The target is large ribosomal subunit protein eL33 from Ignisphaera.

Target sequence: MIMQSKSNIVIGRILGYKRGGGRQYNNKVLIKVFIDSKNIHKLIGSKVIAKDSKDNTYNGKIVKIHSTKNTVAIAHFKPNIPGQLIGSTVSIFLLK

Starting nanobody, numbered sequentially along the chain: EVQLVESGGGLVQAGGSLRLSCVASGITLRGRITAWYRQPPGNERDWVATIYGDITNYADSVKGRFTVSRDNAKNTLYLQMNSLEPEDTATYYCWDDLSQIWGQGTLVTVSS

A model of the two together, with the target as the first chain:
């Protein structure tokens, strides 16, 4: 197995589900991302991978920037992230 | 009680090198997202580098010059800083994502 370059992988942490108007949107997930705030917009469209303790893979996509200053993005996951993955680490694969 | 203690800061001339250390107690750094941040005088804290397992990420301004690493046996995070520039002058902080704990900081001053 050949290791992929690490230069295009950015690390994030699932903060929780997006909420609004008294609702919780289980397919929308807030992610803290460890990236220069100057580069946060490069995340739009990037693939996100989360894994549970049984090594099941959850695929998501960065759809929106929630906070530039705090480097928080919103991702859509299919299937939905289970609540036990809140606080978990994700890998974000930059397109560029 | 979680503690992160930075050391290794000081005065260095441009082009020089320093190695910062961050010793952790109360947590085991292995398997955690840990990071270096810096706060230049009169400015906000800026992200510098993150390490998680074998994955490292760097701010554009430090790529190729700084290297983050971890020694699991010593429970210590390192930042190797080479080719230092005056713009690297800042207080450098170690940070653990899961605990949300910061260290006290270590001052790096780079003179021309």
């Amino acid at each position: 197995m050949i290791m992929q370059s690490k230069s295009n992988i950015v690390i994030g942490r699932i903060l929780g589900y997006k909420r609004g108007g008294g609702r919780q949107y289980n397919n929308k997930v807030l992610i803290k991302v460890f990236i220069d705030s100057k580069n946060i917009h490069k995340l739009i469209g990037s693939k996100v991978i989360a894994k549970d303790s049984k090594d099941n893979t959850y695929n998501g996509k960065i759809v929106k920037i929630h906070s530039t200053k705090n480097t928080v993005a919103i991702a859509h996951f299919k299937p939905n992230i289970p609540g036990q993955l809140i606080g978990s680490t994700v890998s974000i694969f930059l397109l560029k | 009680e979680v503690q992160l203690v930075e050391s290794g800061g000081g005065l260095v001339q441009a082009g020089g090198s320093l190695r910062l250390s961050c010793v952790a107690s109360g947590i085991t750094l292995r398997g955690r997202i840990t990071a270096w941040y810096r706060q230049p005088p009169g400015n906000e804290r800026d992200w510098v580098a993150t390490i998680y397992g074998d994955i490292t990420n760097y701010a554009d301004s430090v790529k190729g010059r700084f290297t983050v690493s971890r020694d699991n046996a010593k429970n210590t995070l390192y930042l190797q800083m080479n080719s230092l520039e005056p713009e690297d002058t800042a207080t450098y902080y170690c940070w653990d994502d899961l605990s949300q704990i910061w260290g006290q900081g270590t001052l790096v001053t780079v003179s021309s």

All structures and binding effects here are computed predictions, not measurements.

## Mutant 1

Looking at Ile33→Tyr/Tyr52→Phe/Thr56→Ser, the predicted verdict on binding is strongly unfavorable. In the starting binder, Ile33 of CDR1 sits against target Ile11, Phe34 and Thr89. In CDR2, Tyr52 shares target Ile11 and Thr89, while Thr56 makes no lasting contact. The mutant cannot be placed reliably. A tyrosine at 33 may crowd this largely nonpolar patch, but the three mutations cannot be separated. The starting sequence remains the working design.

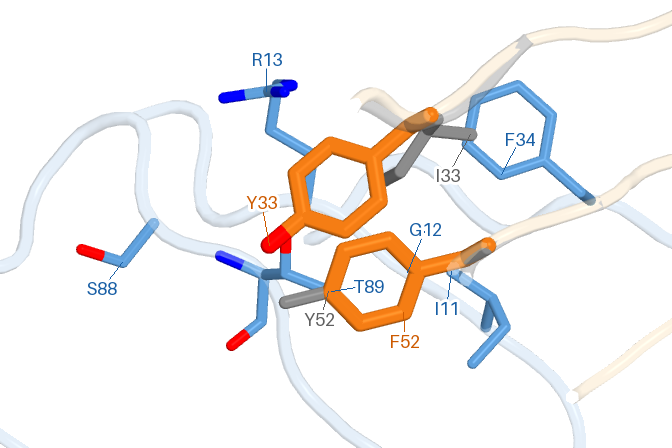
Ile33→Tyr/Tyr52→Phe laid onto the earlier pose near target Ile11, Phe34 and Thr89, with old side chains gray, new ones orange and target residues blue. Throughout, dashed lines are the polar contacts of just the one model drawn; the discussion ignores those that don't recur across predictions.

## Mutant 2

Against the working design, Arg30→Ser/Tyr52→His/Asp54→Glu is computed to bind better. His52 keeps a ring against target Ile11 and Thr89, position 30 in CDR1 stays out of steady contact, and Glu54, like the aspartate, only grazes target Lys6. Nearby, binder Thr50 and Asn57 settle onto target Ile11 and binder Ile55 reaches target Lys6, although framework Glu44 loses its salt bridge to target Lys69. Closer seating of CDR2 may explain the gain, with no single mutation earning the credit. All three are carried forward.

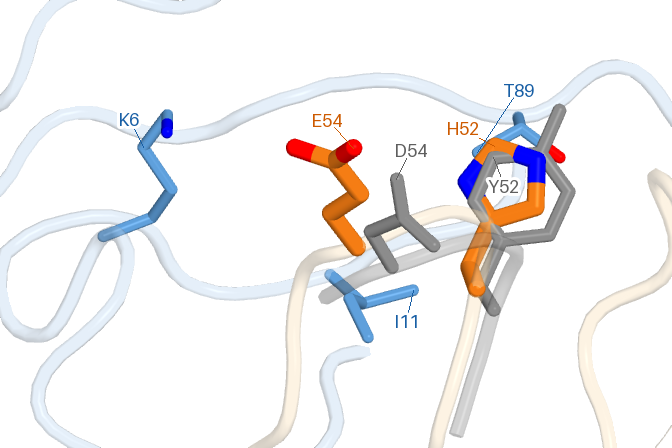
Tyr52→His/Asp54→Glu beside target Lys6, Ile11 and Thr89.

## Mutant 3

Carrying Glu54→Leu/Asn57→Phe/Trp95→Arg, the binder is predicted to be severely impaired. In the working design, Asn57 of CDR2 hydrogen-bonds to the backbone of target strand residues Ile9 and Ile11, and Trp95 of CDR3 rests on target Phe34. A phenylalanine side chain cannot make those bonds, and arginine would bring charge to a nonpolar contact. Either could matter, but no trustworthy complex emerges to settle it.

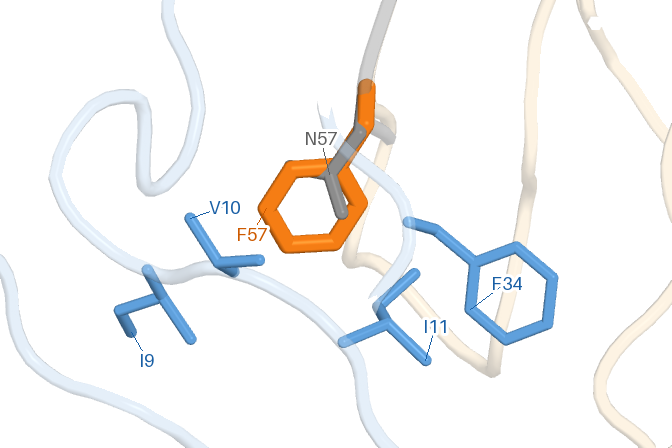
Asn57→Phe laid onto the earlier pose, with target Ile9, Val10, Ile11 and Phe34.

## Mutant 4

For Leu98→Pro, the predicted verdict is unfavorable. Neither residue at this CDR3 position holds a contact with the target, yet binder Thr50 loses touch with target Ile11. Proline restricts the backbone and may reshape the loop, so the cost is probably indirect. Leu98 stays.

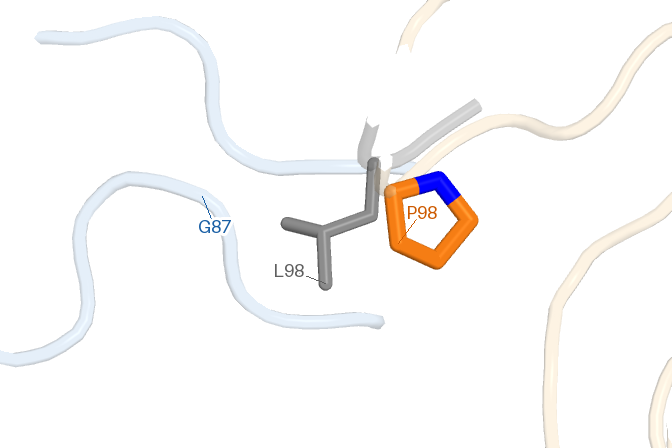
Leu98→Pro with target Gly87.

## Mutant 5

Set beside the working design, Ile55→His/Thr56→Asn/Tyr58→Pro is modelled as far worse, with no dependable binding geometry. Before the change, this CDR2 stretch lies along the target's N-terminal region: Ile55 against target Lys6, Ile9 and Ile11, and Tyr58 against target Met3, which binder Thr56 also brushes. Histidine is a more polar partner for the isoleucines, and proline could distort the binder's backbone, though neither effect is isolated.

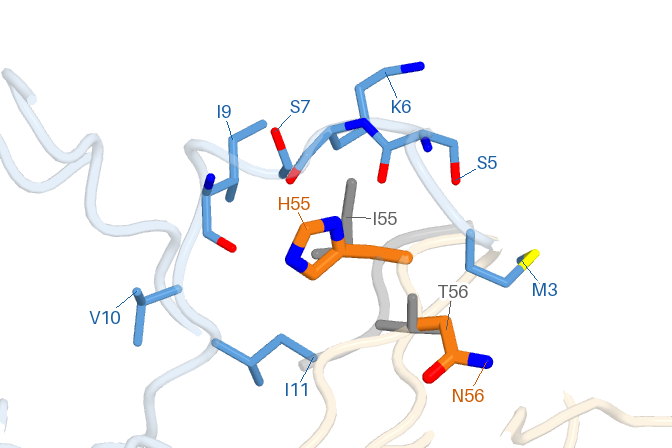
Ile55→His/Thr56→Asn laid onto the earlier pose, near target Met3, Lys6, Ile9 and Ile11.

## Mutant 6

With Asp97→Tyr, the binder is expected to bind far less well than the working design. Asp97 in CDR3 lies against Arg13 on a target strand and forms a salt bridge with it. Tyrosine removes the charge and adds a large ring, and the mutant finds no convincing position on the target. This single change suggests that the ion pair is an anchor, though bulk could also contribute.

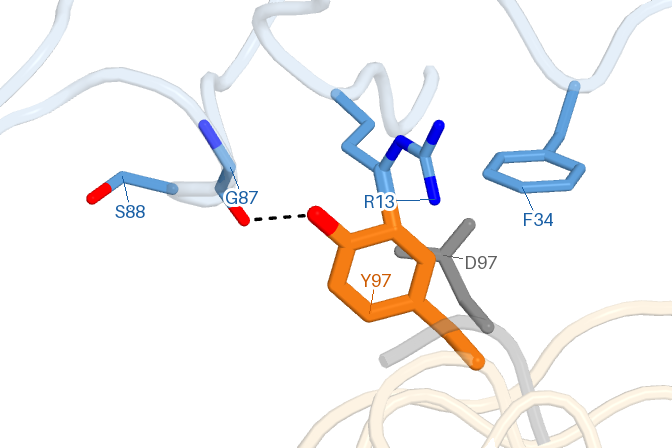
Asp97→Tyr with target Arg13, Phe34, Gly87 and Ser88.

## Mutant 7

Looking at Ile55→Trp, the computed verdict is strongly unfavorable. The binder's isoleucine fits against target Lys6, Ile9 and Ile11, whereas the tryptophan mutant cannot be placed with any certainty. Both side chains are hydrophobic, so the likely problem is shape: a broad, rigid indole may not fit where a compact branched chain does.

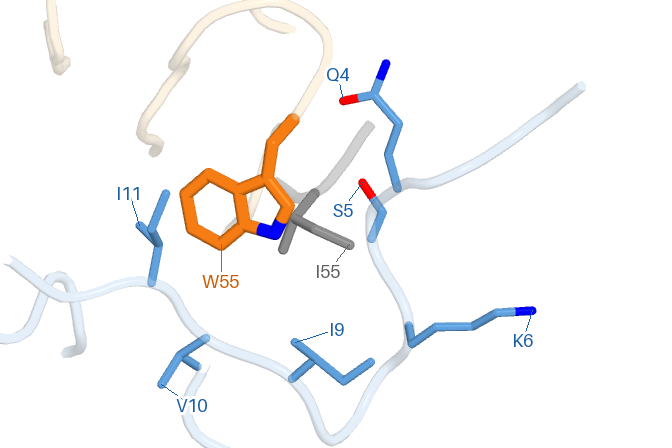
Ile55→Trp near target Lys6, Ile9 and Ile11.

## Mutant 8

Compared with the working design, Thr50→Tyr/His52→Tyr/Gln100→Glu is predicted to be far worse. Thr50 in CDR2 normally meets target Ile11 and Phe34, His52 meets target Ile11 and Thr89, and Gln100 in CDR3 skims target Arg13. The new contacts are too uncertain to read. Since the starting binder accommodates Tyr52, suspicion falls more on the bulky ring at 50, without proof.

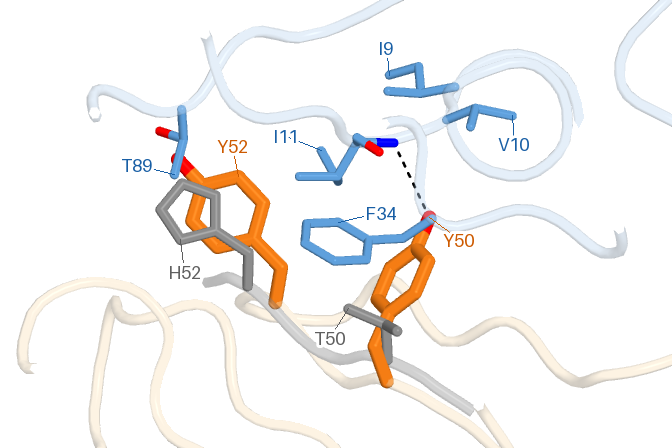
Thr50→Tyr/His52→Tyr near target Ile11, Phe34 and Thr89.

## Mutant 9

Carrying His52→Trp, the binder improves in predicted binding. The tryptophan has the same partners as the histidine, target Ile11 and Thr89, and its larger ring plausibly covers more of these two strand residues. Binder Ile55 gives up its contact with target Lys6, apparently an affordable loss. Trp52 joins the working design.

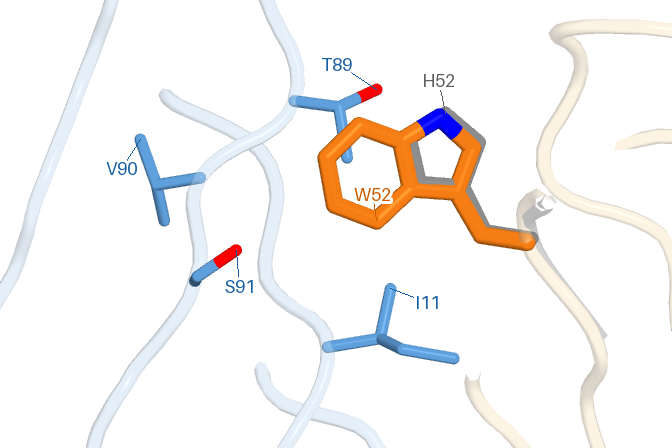
His52→Trp with target Ile11, Thr89, Val90 and Ser91.

## Mutant 10

For Thr50→Ile, the modelled verdict is strongly unfavorable. Isoleucine touches target Ile11 and Phe34 just as threonine does, while framework Asp60 loses contact with Lys38 in a target helix. These contacts hardly explain so large a drop. The site may need threonine's smaller size or its hydroxyl, even with hydrophobic neighbors.

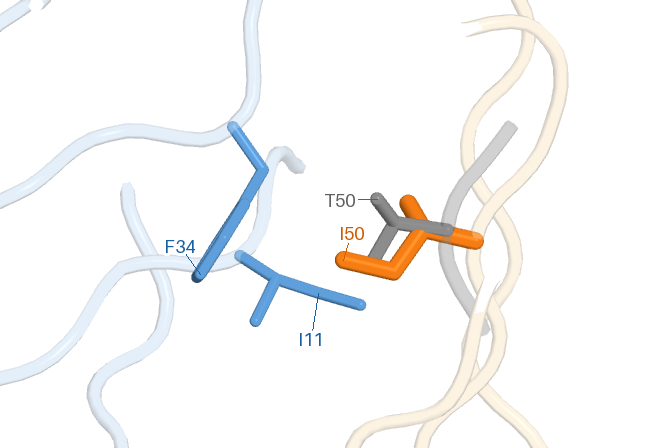
Thr50→Ile with target Ile11 and Phe34.

## Mutant 11

Against the working design, Ile33→Val/Trp52→His/Ile55→Val is computed to bind far worse. Each smaller side chain keeps its partners among target Ile9, Ile11, Phe34 and Thr89. However, binder Asn57 loses both its packing and its backbone hydrogen bond with target Ile11, and a salt bridge that Glu54 makes to target Lys6 in the working design disappears. Binder Asp97 gains contact with target Phe34. Trimming three side chains probably loosens the fit, and since one mutation undoes the Trp52 gain, the valines' share is unknown.

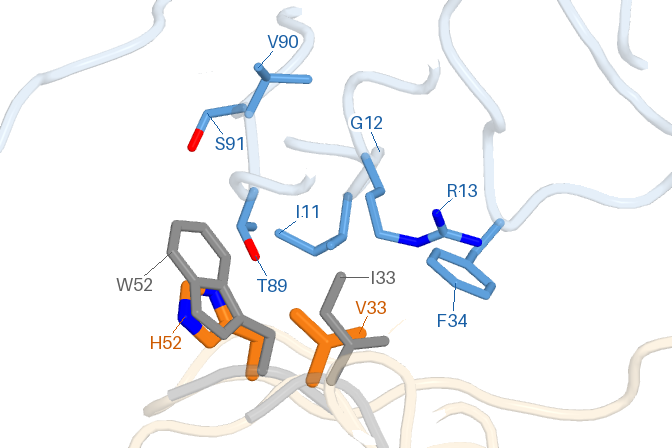
Ile33→Val/Trp52→His near target Ile11, Phe34 and Thr89.

## Mutant 12

With Ile55→Pro/Ala59→Lys/Asp97→Glu, predicted binding is greatly weakened, and no reliable complex forms in the model. Proline could bend CDR2 where Ile55 meets target Ile9 and Ile11. Glutamate keeps the charge that pairs with target Arg13, but may hold it too far out. Binder Ala59 only grazes target Asp36, and any attraction a lysine offers there does not rescue the combination.

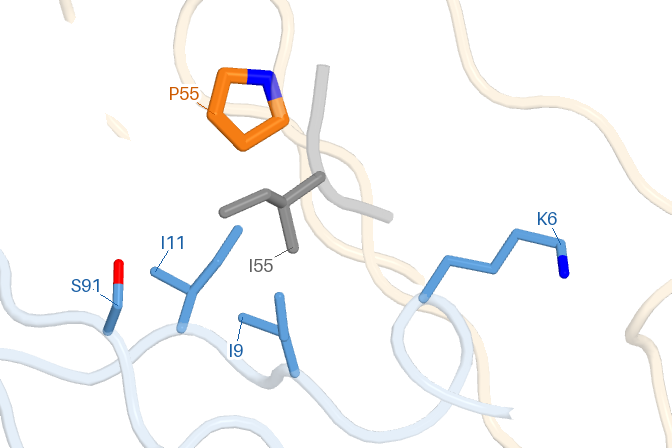
Ile55→Pro with target Lys6, Ile9, Ile11 and Ser91.

## Mutant 13

Looking at Asp97→Ser, the predicted verdict is strongly unfavorable. Serine is small and polar but cannot form a salt bridge with target Arg13, and the binder's placement becomes uncertain. With both a small and a large neutral residue faring badly here, the missing carboxylate is a likelier explanation than crowding.

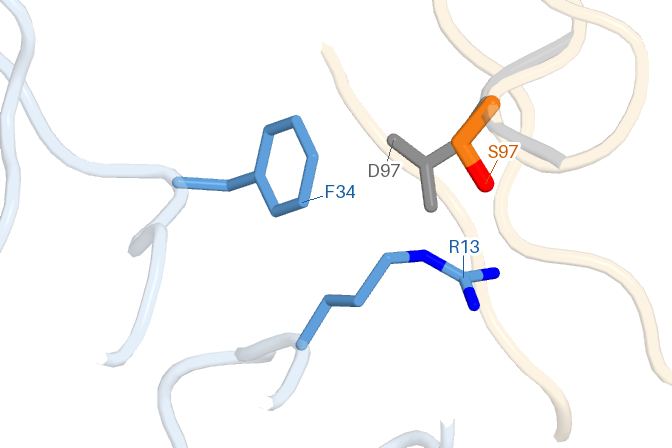
Asp97→Ser laid onto the earlier pose, with target Arg13 and Phe34.

## Mutant 14

Relative to the working design, Ala59→Asn/Asp97→Lys/Leu98→Glu is modelled as far worse. Binder Ala59 and Leu98 contribute little direct contact, whereas lysine at 97 would confront target Arg13 with a like charge. No credible pose is available to inspect, but the charge reversal is the natural suspect given the single mutations at 97.

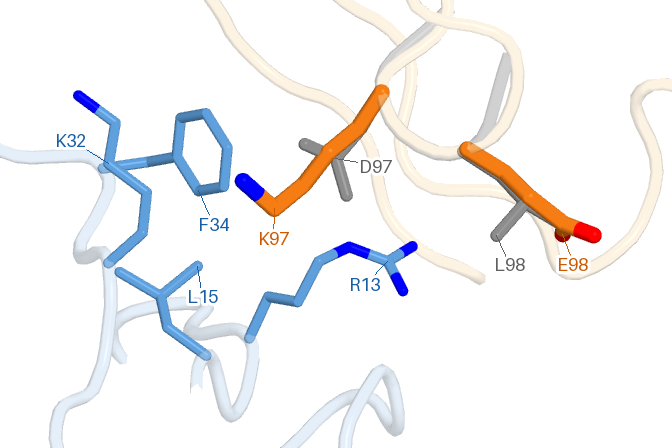
Asp97→Lys/Leu98→Glu laid onto the earlier pose, with target Arg13, Leu15, Lys32 and Phe34.

## Mutant 15

Carrying Gly53→Asn/Leu98→Gln/Ser99→Ala, the binder is predicted to bind better than the working design. Position 53 in CDR2 and positions 98 and 99 in CDR3 make no persistent target contact before or after. Elsewhere, target Phe34 exchanges its contact with binder Trp95 for one with binder Asp97, and the salt bridge from binder Glu54 to target Lys6 is lost. The contacts do not clearly explain the gain, which may come from loop conformation. All three mutations are kept.

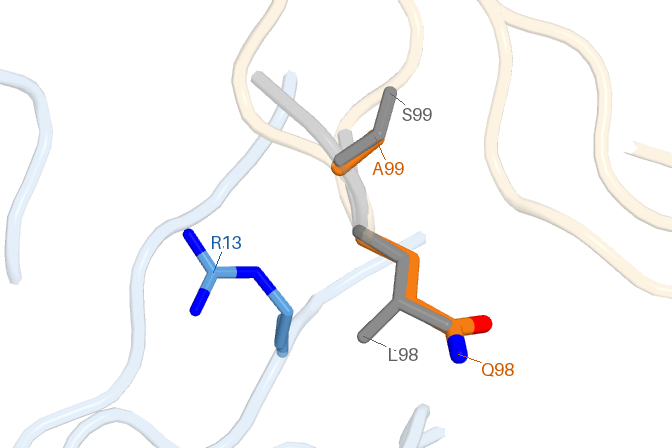
Leu98→Gln/Ser99→Ala with target Arg13.

## Mutant 16

For Asn57→Arg, the computed verdict is unfavorable. Asparagine hydrogen-bonds to the backbone of target Ile9 and Ile11 and nestles against the latter. Arginine instead bonds to the backbone of target Ser7 and leans on target Val10. A short amide, able both to donate and to accept hydrogen bonds, seems the better match for this strand, and Asn57 stays.

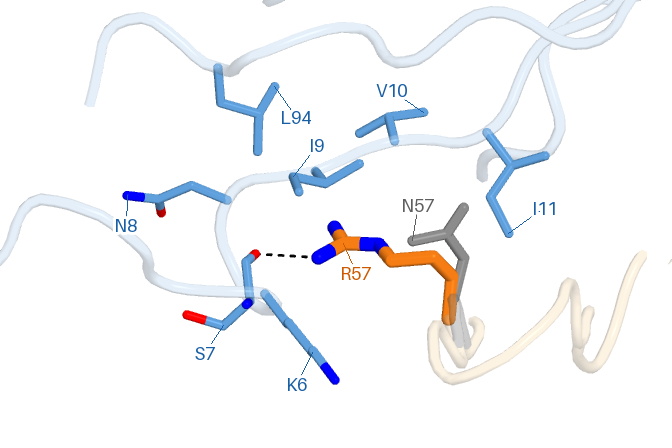
Asn57→Arg near target Ser7, Ile9, Val10 and Ile11.

## Mutant 17

Set against the working design, Glu54→Asp is about equivalent in predicted binding. Glu54 now has no stable target contact, while the shorter aspartate lies against target Lys6 and forms a salt bridge. The pair brings no clear benefit, perhaps because it only just repays the cost of shedding water and ordering the lysine. Glu54 is retained.

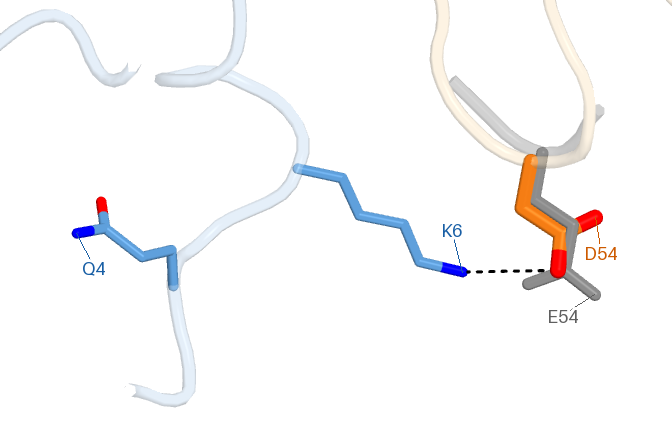
Glu54→Asp with target Gln4 and Lys6.

## Mutant 18

With Ile33→Asn/Ile51→Lys/Ile55→Arg, the binder is expected to be severely impaired. Asn33 keeps target Thr89 but loses target Ile11 and Phe34. Arg55 keeps target Ile9 and hydrogen-bonds to target Ser91, but also leaves target Ile11, which position 51 in CDR2 only brushes in either form. Binder Trp52 adds contact with target Val90. The new interactions apparently cannot make up for uncovering the hydrophobic patch, though the individual costs are unresolved.

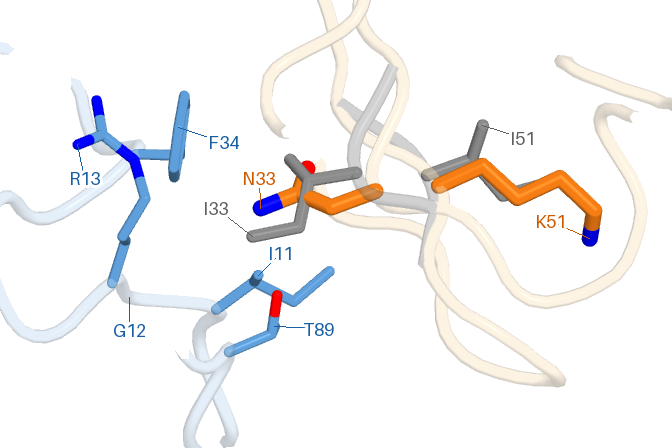
Ile33→Asn/Ile51→Lys near target Ile11, Phe34 and Thr89.

## Mutant 19

Looking at Trp52→Asn, the predicted verdict is strongly unfavorable. Asparagine still reaches target Ile11 but loses target Thr89. Tyrosine, histidine and tryptophan all span both, which suggests that this position needs the breadth of an aromatic ring. Trp52 stays.

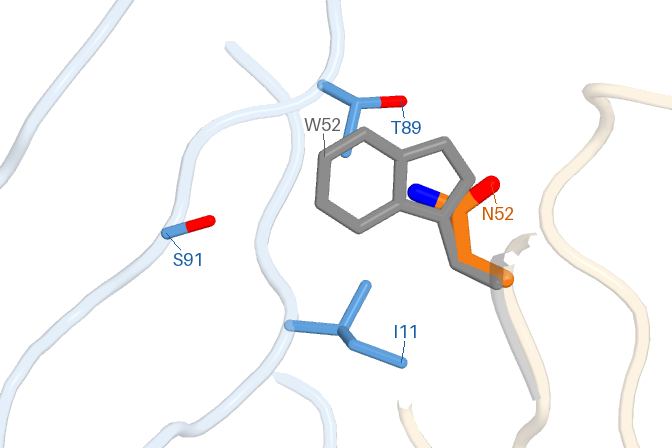
Trp52→Asn with target Ile11, Thr89 and Ser91.

## The final design

The best design is mutant 15, which differs from the start by Arg30→Ser/Tyr52→Trp/Gly53→Asn/Asp54→Glu/Leu98→Gln/Ser99→Ala. It is predicted to bind far better than the starting nanobody, and its interface is modelled with confidence.

Final sequence: EVQLVESGGGLVQAGGSLRLSCVASGITLSGRITAWYRQPPGNERDWVATIWNEITNYADSVKGRFTVSRDNAKNTLYLQMNSLEPEDTATYYCWDDQAQIWGQGTLVTVSS

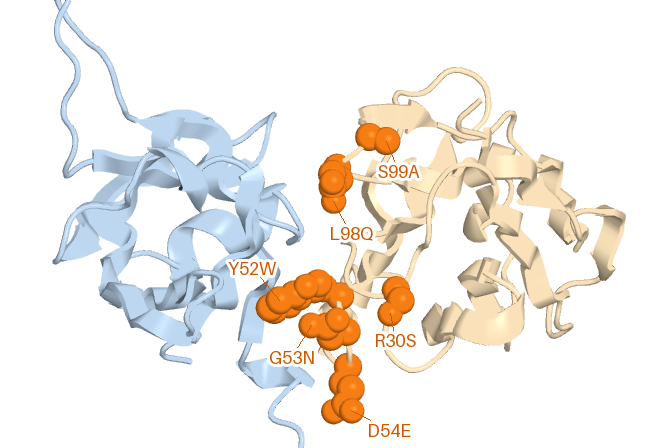
The whole final complex, with the target pale blue, the binder pale orange and side chains that differ from the start as orange spheres.

## What this target wants

The predictions favor a closely fitted, mostly nonpolar surface over target Ile9, Ile11, Phe34 and Thr89. The binder supplies it with isoleucines at 33 and 55, a small threonine at 50 and an aromatic ring at 52, where tryptophan gives the only gain traced to a single mutation. Two polar features appear to hold that surface in register: binder Asn57 on the backbone of target Ile9 and Ile11, and binder Asp97 paired with target Arg13. Framework Trp47 lies along the target loop from Phe34 to Asp36, and framework Asp60 hydrogen-bonds to target Asp36 and Asn39, though neither is tested by mutation.

The predictions argue against removing the carboxylate at 97, replacing the amide at 57, swapping the ring at 52 for a small polar group, or adding bulk at 50 or 55, even hydrophobic bulk. Proline is unfavorable at 98, as are combinations that put proline in CDR2 or polar residues at 33 and 55. An extra salt bridge to target Lys6 offers little. Loop positions with little direct contact, namely 30, 53, 54, 98 and 99, appear to leave the most room for change.